The target is bS16, a protein of the small ribosomal subunit from Desulfosudis oleivorans. The site spans strands, neighboring loops and a helix, mixing hydrophobic side chains with positively charged ones.

Target sequence: MAVKIRLARCGRKKRPFYRMVVADERYARDGRFIEKVGTYNPLVNPAEVVVAKDRVEHWLGQGAQATRTVKSILKKEGVAVS

The starting design, a 76-residue helical minibinder: SEEEERLRSRLEIFQEAFLAFFNGDEEKVERIARNHLAGEMAKHGLDIDTVSDEDFIEFVLYHIFEIHVALERLAQ

A model of the two together, with the target as the first chain:
């Protein structure tokens, strides 16, 4: 299974932010994703993060691979990442 | 503190790179990366001349998050 949990760009130039999405690696670059599981706004201090923990844990249990940034966010939010 | 000021200065640099990238300002992205990010990119195996957009933005988003975490820890 080539499913990743990654950050996808969203928002507008005045309020850019990123969605945390589950996506098939084969389609990652055309904007298609399976499920939105959170958000990350890197421009505010402190950072704004929302994580749908139950959904992330489900996909991790199915073998989804998280990117480095997503792993760091999940650890901060209390989601086990291995 | 001096460490907090250093972290905030680095955060601003990364946030500026993020915004430039998000808005498609390729010249500004290259300028910031060459002037301020090259050493850190090299530590992560990234070459400014060959890095993909995907790898570049992942690098930037990662460091922004980690600096926020570090600042949070200093405020405790």
């Amino acid at each position: 299974m080539a499913v990743k949990i990654r950050l996808a760009r969203c928002g507008r130039k005045k309020r850019p932010f990123y969605r945390m999405v589950v996506a098939d690696e084969r389609y990652a670059r055309d904007g298609r994703f399976i499920e939105k599981v959170g958000t990350y706004n890197p421009l505010v201090n402190p950072a704004e993060v929302v994580v749908a923990k139950d959904r992330v844990e489900h996909w991790l249990g199915q073998g989804a691979q998280a990117t480095r940034t997503v792993k760091s966010i999940l650890k901060k939010e209390g989601v086990a990442v291995s | 503190s001096e460490e907090e000021e250093r972290l905030r200065s680095r955060l601003e640099i990364f946030q500026e790179a993020f915004l430039a990238f998000f808005n498609g300002d390729e010249e500004k992205v290259e300028r910031i990366a060459r002037n301020h990010l090259a050493g850190e990119m090299a530590k992560h195996g990234l070459d400014i001349d060959t890095v993909s957009d995907e790898d570049f933005i992942e690098f930037v988003l990662y460091h922004i998050f980690e600096i926020h975490v570090a600042l949070e820890r200093l405020a405790q």

Every structure and binding effect here is computed, and none is measured. Each round changes the baseline, meaning the best design so far.

## Round 1: E58->T

Binder E58 hydrogen-bonds to target T69 and the backbone of R68 and T69. Compared with the baseline, E58->T is predicted to reduce affinity sharply. No reliable binding pose emerges, perhaps because threonine lacks the reach and charge to hold that backbone. E58 stays.

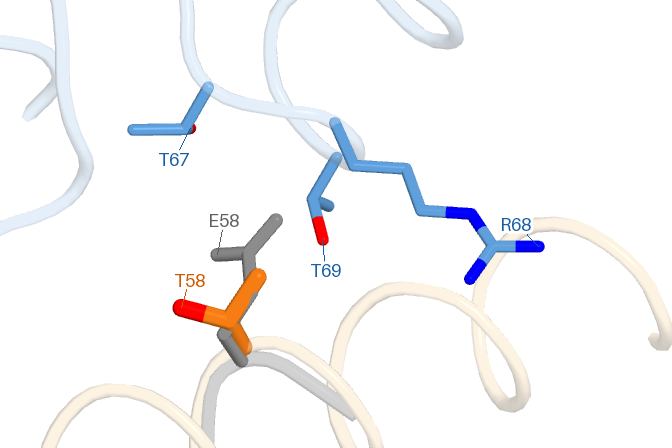
E58->T beside target T67, R68 and T69, with the old side chain gray, the new one orange and target residues blue. In every panel, a dashed line is a polar contact in that particular model; the text follows the consensus of the predictions, so the two can differ.

## Round 2: F18->L/H44->D

Binder F18 rests against target P16, Y18, P42 and L43, while binder H44 hydrogen-bonds to target R68. For this pair, the predicted binding verdict is favorable, and both changes enter the baseline.

The leucine keeps only P42 and L43, and the aspartate forms a salt bridge with R68. Charge pairing could explain the gain, but neither change is tested alone.

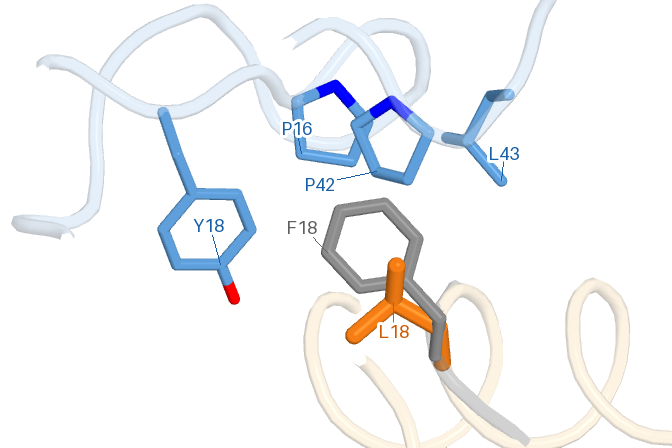
F18->L beside target P16, Y18, P42 and L43.

## Round 3: L61->V/H68->D

Binder L61 sits against target Y18, Y40 and P42. Binder H68 hydrogen-bonds to target V44 and N45 and touches P46 and A47. With both replaced, binding is expected to fall far below the baseline, so the pair is dropped.

Valine loses P42, and aspartate retains only A47. Both shorter side chains seem to loosen the hold on this target loop, though their shares are unclear.

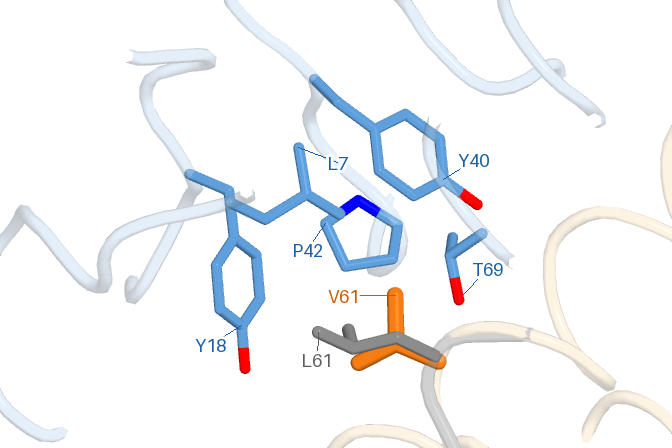
L61->V among target L7, Y18, Y40 and P42.

## Round 4: L61->W

This time only binder L61, with its contacts to target Y18, Y40 and P42, is replaced. L61->W is predicted to reduce affinity, and the baseline stands.

Tryptophan lies against target L7, Y18 and T69, giving up the packing with Y40 and P42, while binder Y62 stops packing against T69. In this design, that trade apparently costs more than it returns.

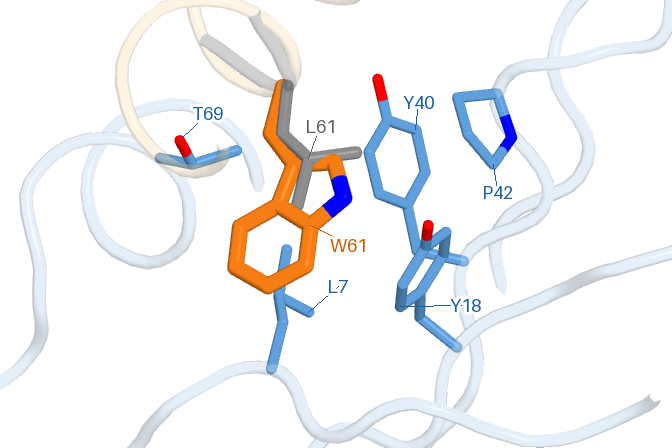
L61->W among target L7, Y18, Y40, P42 and T69.

## Round 5: F22->D

Binder F22 leans on target R9 and P16, with a backbone hydrogen bond to R9. The computed verdict on F22->D is favorable, making this the new baseline.

Aspartate keeps P16 and forms a salt bridge with R9, probably suiting the arginine better than a neutral ring does. Binder L18 and L61 also pick up target Y18 and L7, respectively.

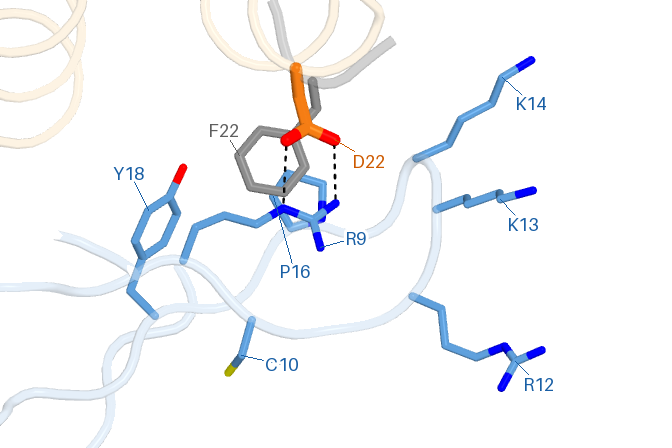
F22->D near target R9, P16 and Y18.

## Round 6: E58->H/I64->M

Binder E58 now pairs with target R29 as well as bonding to T69, and binder I64 touches target P42. Once both change, binding is expected to drop steeply, and neither change is kept.

The binder docks differently, with histidine at the target loop around P42 and V44, and methionine grazing target Y18. Losing the glutamate's bonds may be what lets it shift.

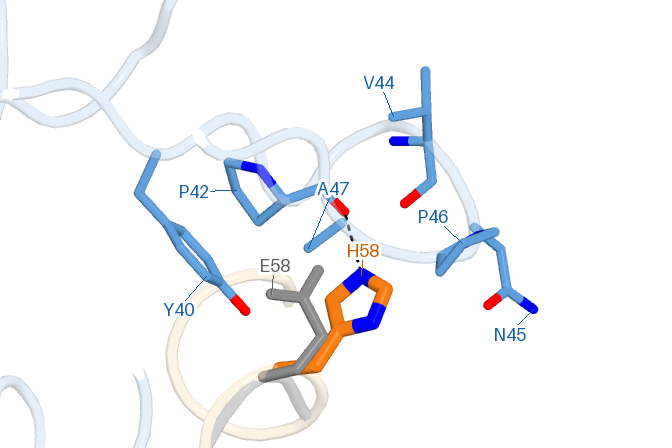
E58->H near target P42, V44 and N45, with the old binder laid onto the new pose.

## Round 7: L18->H/D22->E

Binder L18 touches target Y18, P42 and L43, while binder D22 meets target R9 and P16. Together, these changes are predicted to weaken affinity greatly, so the baseline holds.

Both new side chains hydrogen-bond to target Y18, and glutamate forms salt bridges with R9 and R29, but histidine loses P42. The added polar contacts seem not to make up for lost packing.

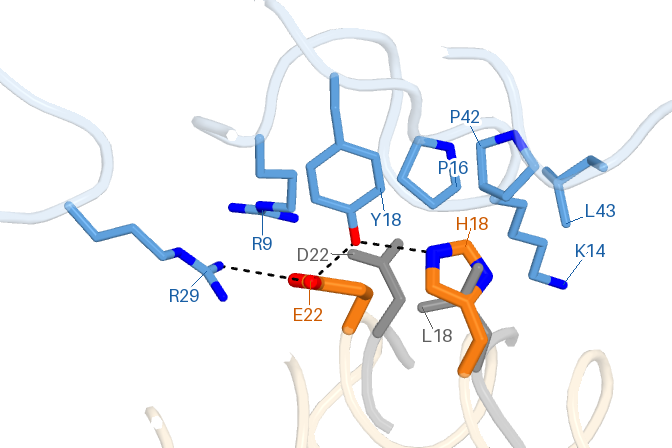
L18->H/D22->E with target R9, Y18, R29, P42 and L43.

## Round 8: E58->Y

Binder E58 holds target R29 and T69. For E58->Y, the modelled verdict is strongly unfavorable, and glutamate remains. The variant cannot be placed with confidence, suggesting that a bulky ring with a hydroxyl is no substitute for the carboxylate.

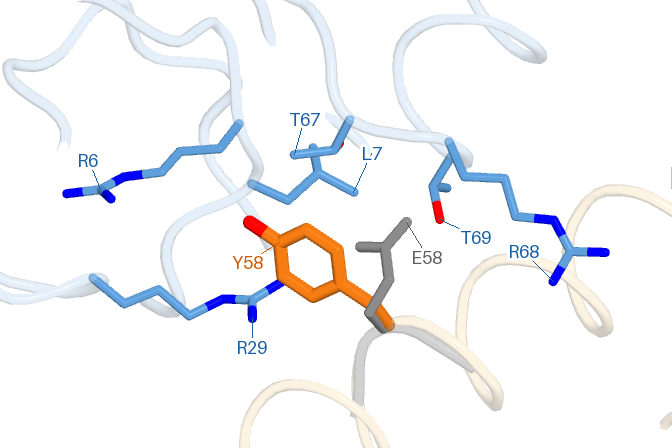
E58->Y near target R29, R68 and T69, with the variant laid onto the earlier design's pose.

## Round 9: V69->K

Binder V69 lies against target K76. With lysine there, binding is expected to stay about level, and the baseline is unchanged. Lysine keeps that contact and hydrogen-bonds to target S72, a gain possibly offset by bringing two positive charges together.

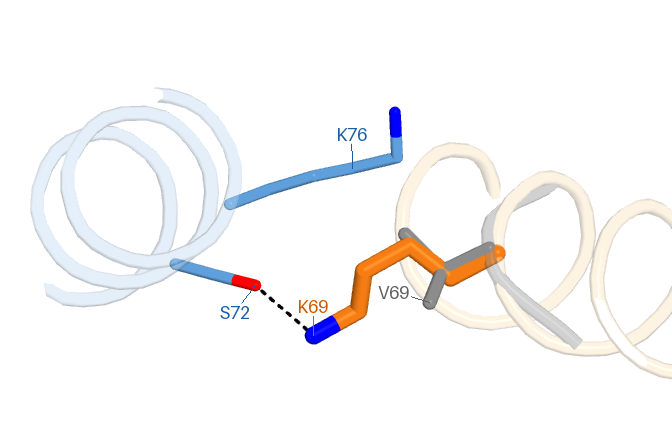
V69->K beside target S72 and K76.

## Round 10: Q15->I

Binder Q15 touches target L43 and hydrogen-bonds to N45 and the P42 backbone. Q15->I is predicted to roughly preserve affinity and is not adopted. Isoleucine only brushes P42 and L43, so the glutamine's bonds probably add little net benefit.

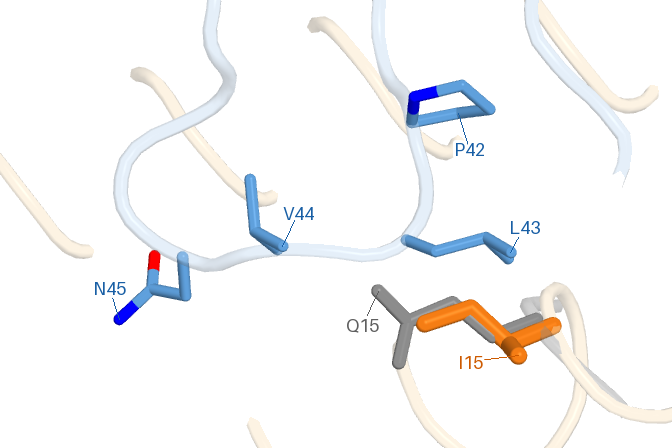
Q15->I beside target P42, L43 and N45.

## Round 11: L61->W

In the baseline, which now carries D22, binder L61 contacts target L7, Y18, Y40 and P42. The predicted verdict on L61->W is favorable, and tryptophan is carried forward.

It again meets target L7, Y18 and T69 and keeps the backbone hydrogen bond to Y40. This time binder E58 gains packing with target R68, and binder Y62 with target S72. Only F22->D separates this variant from round 4's, so the value of tryptophan appears to depend on position 22.

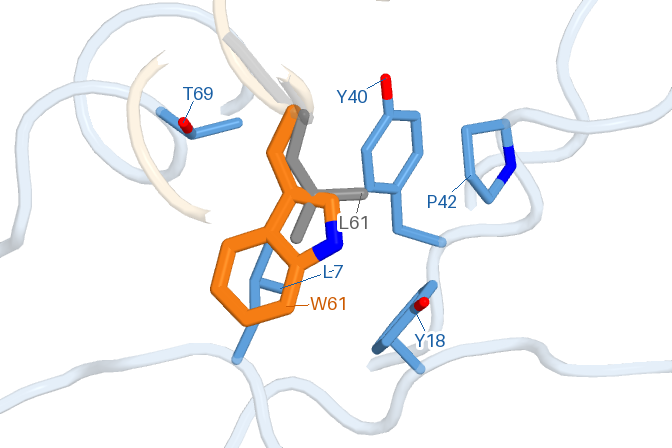
L61->W among target L7, Y18, Y40, P42 and T69.

## Round 12: V69->K

Binder V69 still touches target K76. With V69->K added alongside W61, expected binding remains near the baseline, so valine stays. Lysine again reaches target S72 while touching K76, and like charges may again cancel the new hydrogen bond.

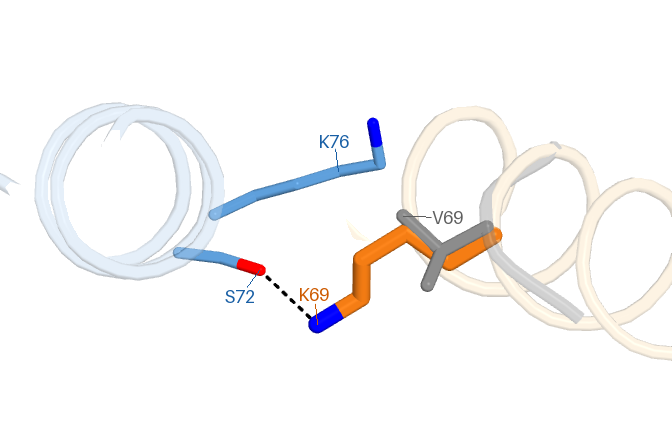
V69->K next to target S72 and K76.

## Round 13: L18->H

Binder L18 nestles against target Y18, P42 and L43. On its own, L18->H is predicted to cut affinity severely and is discarded. Histidine loses P42, and binder L19 slips off target P16. A polar ring seems ill suited here, which could also account for round 7.

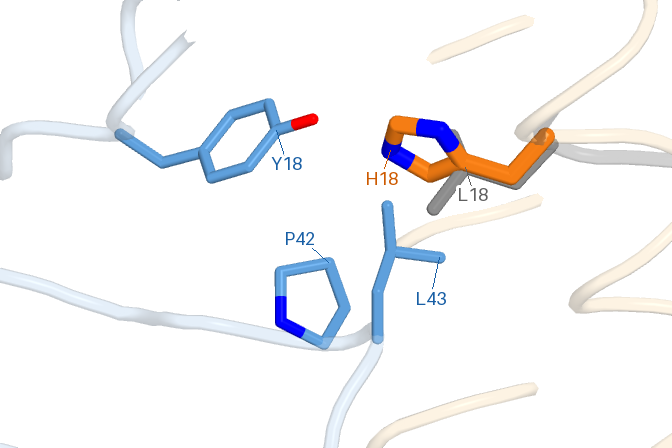
L18->H beside target Y18, P42 and L43.

## Round 14: L18->W

Tryptophan now replaces binder L18 against the same three target residues. The computed verdict is heavily unfavorable, and leucine stays.

The ring keeps all three, adds target P16 and hydrogen-bonds to Y18. However, binder L19 loses P16 and binder E58 loses target R68, hinting that the bulk disturbs the fit elsewhere.

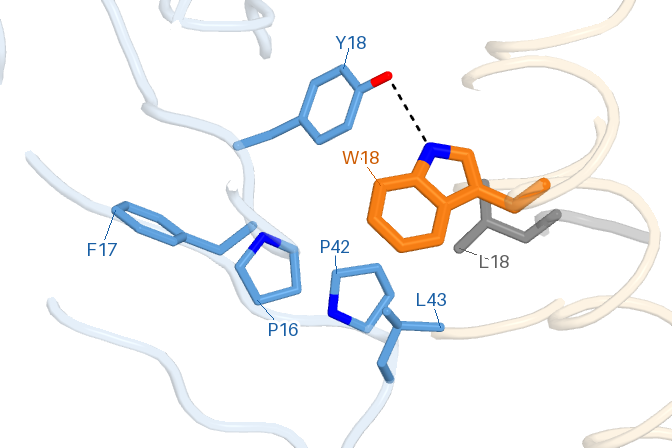
L18->W among target P16, Y18, P42 and L43.

## Round 15: D53->E/W61->L

Binder D53 has no lasting target contact, while binder W61 covers target L7, Y18 and T69. With both changed, binding is expected to decrease, so the baseline stands.

Binder E53 is likewise unengaged. Leucine regains its earlier contacts, but the neighboring packing with target R68 and S72 disappears. Given round 11, removing tryptophan is the likely cause.

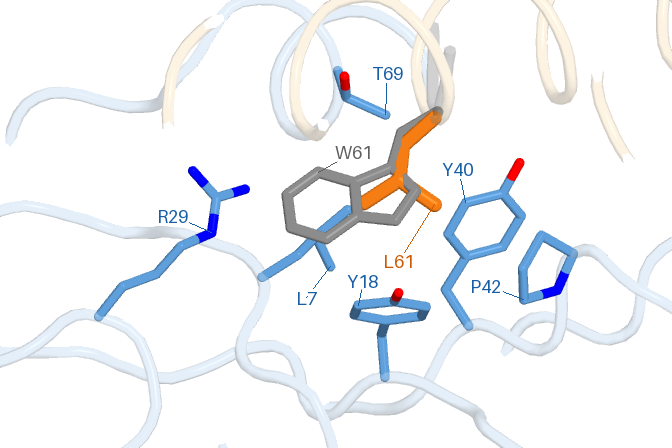
W61->L among target L7, Y18, Y40, P42 and T69.

## Round 16: E58->H

Binder E58 hydrogen-bonds to target R68 and T69 and lies along R68. E58->H alone is predicted to lower affinity drastically and is set aside. No dependable pose results. Like threonine and tyrosine, histidine lacks the negative charge this spot seems to need.

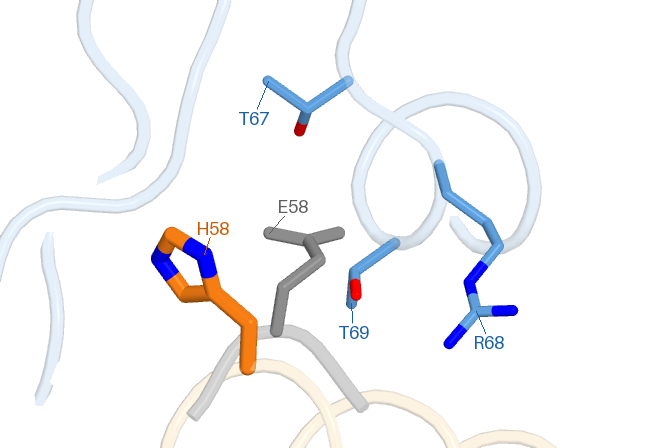
E58->H beside target T67, R68 and T69.

## Round 17: L18->Y

Binder L18 contacts target Y18, P42 and L43. For L18->Y, the modelled verdict is very unfavorable, leaving leucine in place.

The new tyrosine hydrogen-bonds to the target's Y18 but loses P42, and binder L19 and D22 both lose target P16. As with histidine and tryptophan, a rigid ring bearing a polar group probably fits poorly.

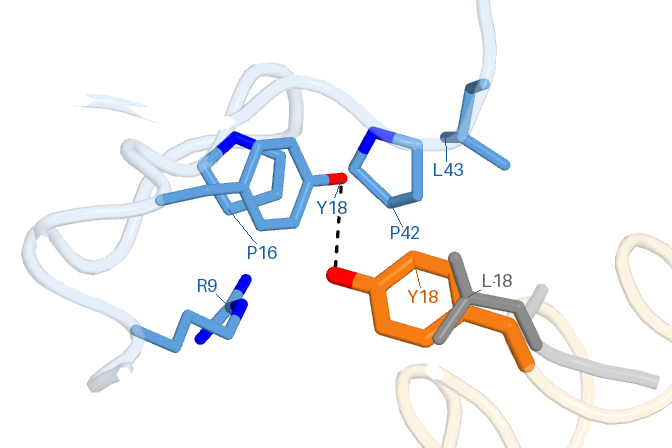
Binder L18->Y near target P16, Y18, P42 and L43.

## Round 18: D44->L/F65->M

Binder D44 pairs with target R68, and binder F65 sits among target Y40, S72, I73 and K76. Once both are swapped, binding is expected to weaken, and the pair is dropped.

Methionine keeps the ring's partners, while leucine scarcely reaches R68. The lost salt bridge is a plausible cause, though methionine may contribute.

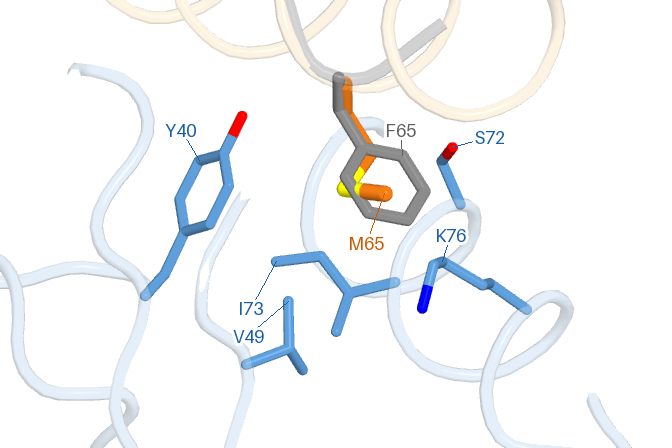
F65->M among target Y40, S72, I73 and K76.

## Round 19: F65->S

Binder F65 fills the space between target Y40, S72, I73 and K76. Compared with the baseline, F65->S is predicted to reduce affinity greatly and is not kept. Serine offers just a hydrogen bond to S72, probably leaving that space unfilled.

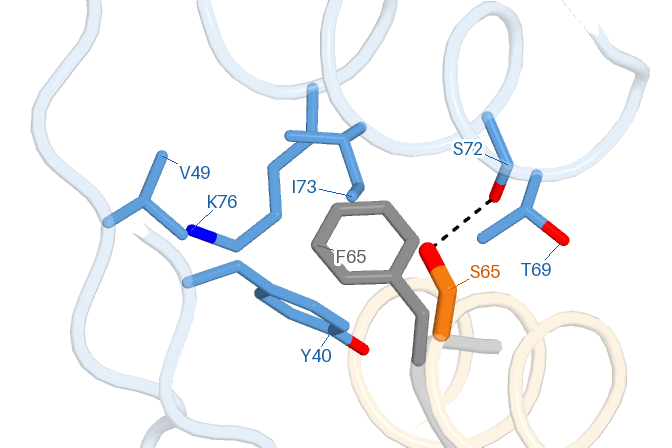
F65->S among target Y40, S72, I73 and K76.

## What the target wants

The best design comes from round 11 and carries F18->L/F22->D/H44->D/L61->W. It is predicted to bind far better than the start, with a confidently modelled interface.

Final sequence: SEEEERLRSRLEIFQEALLAFDNGDEEKVERIARNHLAGEMAKDGLDIDTVSDEDFIEFVWYHIFEIHVALERLAQ

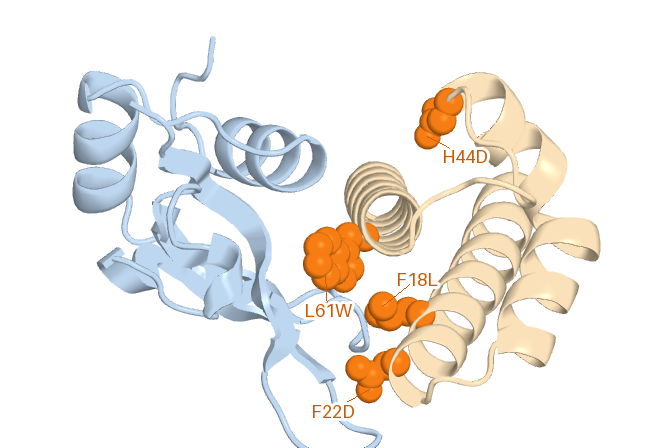
The final complex, with the target pale blue, the binder pale orange and side chains that differ from the start as orange spheres.

The predictions favor acidic side chains around a hydrophobic center. On the binder, that means glutamate at 58 for target R68 and T69, aspartate at 22 for target R9 and, less certainly, aspartate at 44 for target R68.

In the center, they favor leucine at binder position 18 against target Y18, P42 and L43, and phenylalanine at 65 between target Y40 and I73. Tryptophan is preferred at 61 when binder D22 is present. Binder positions 15 and 69 tolerate the replacements tried.

They argue against replacing binder E58, shrinking F65 to a small polar residue, or putting histidine, tyrosine or tryptophan at 18, even when doing so adds a hydrogen bond.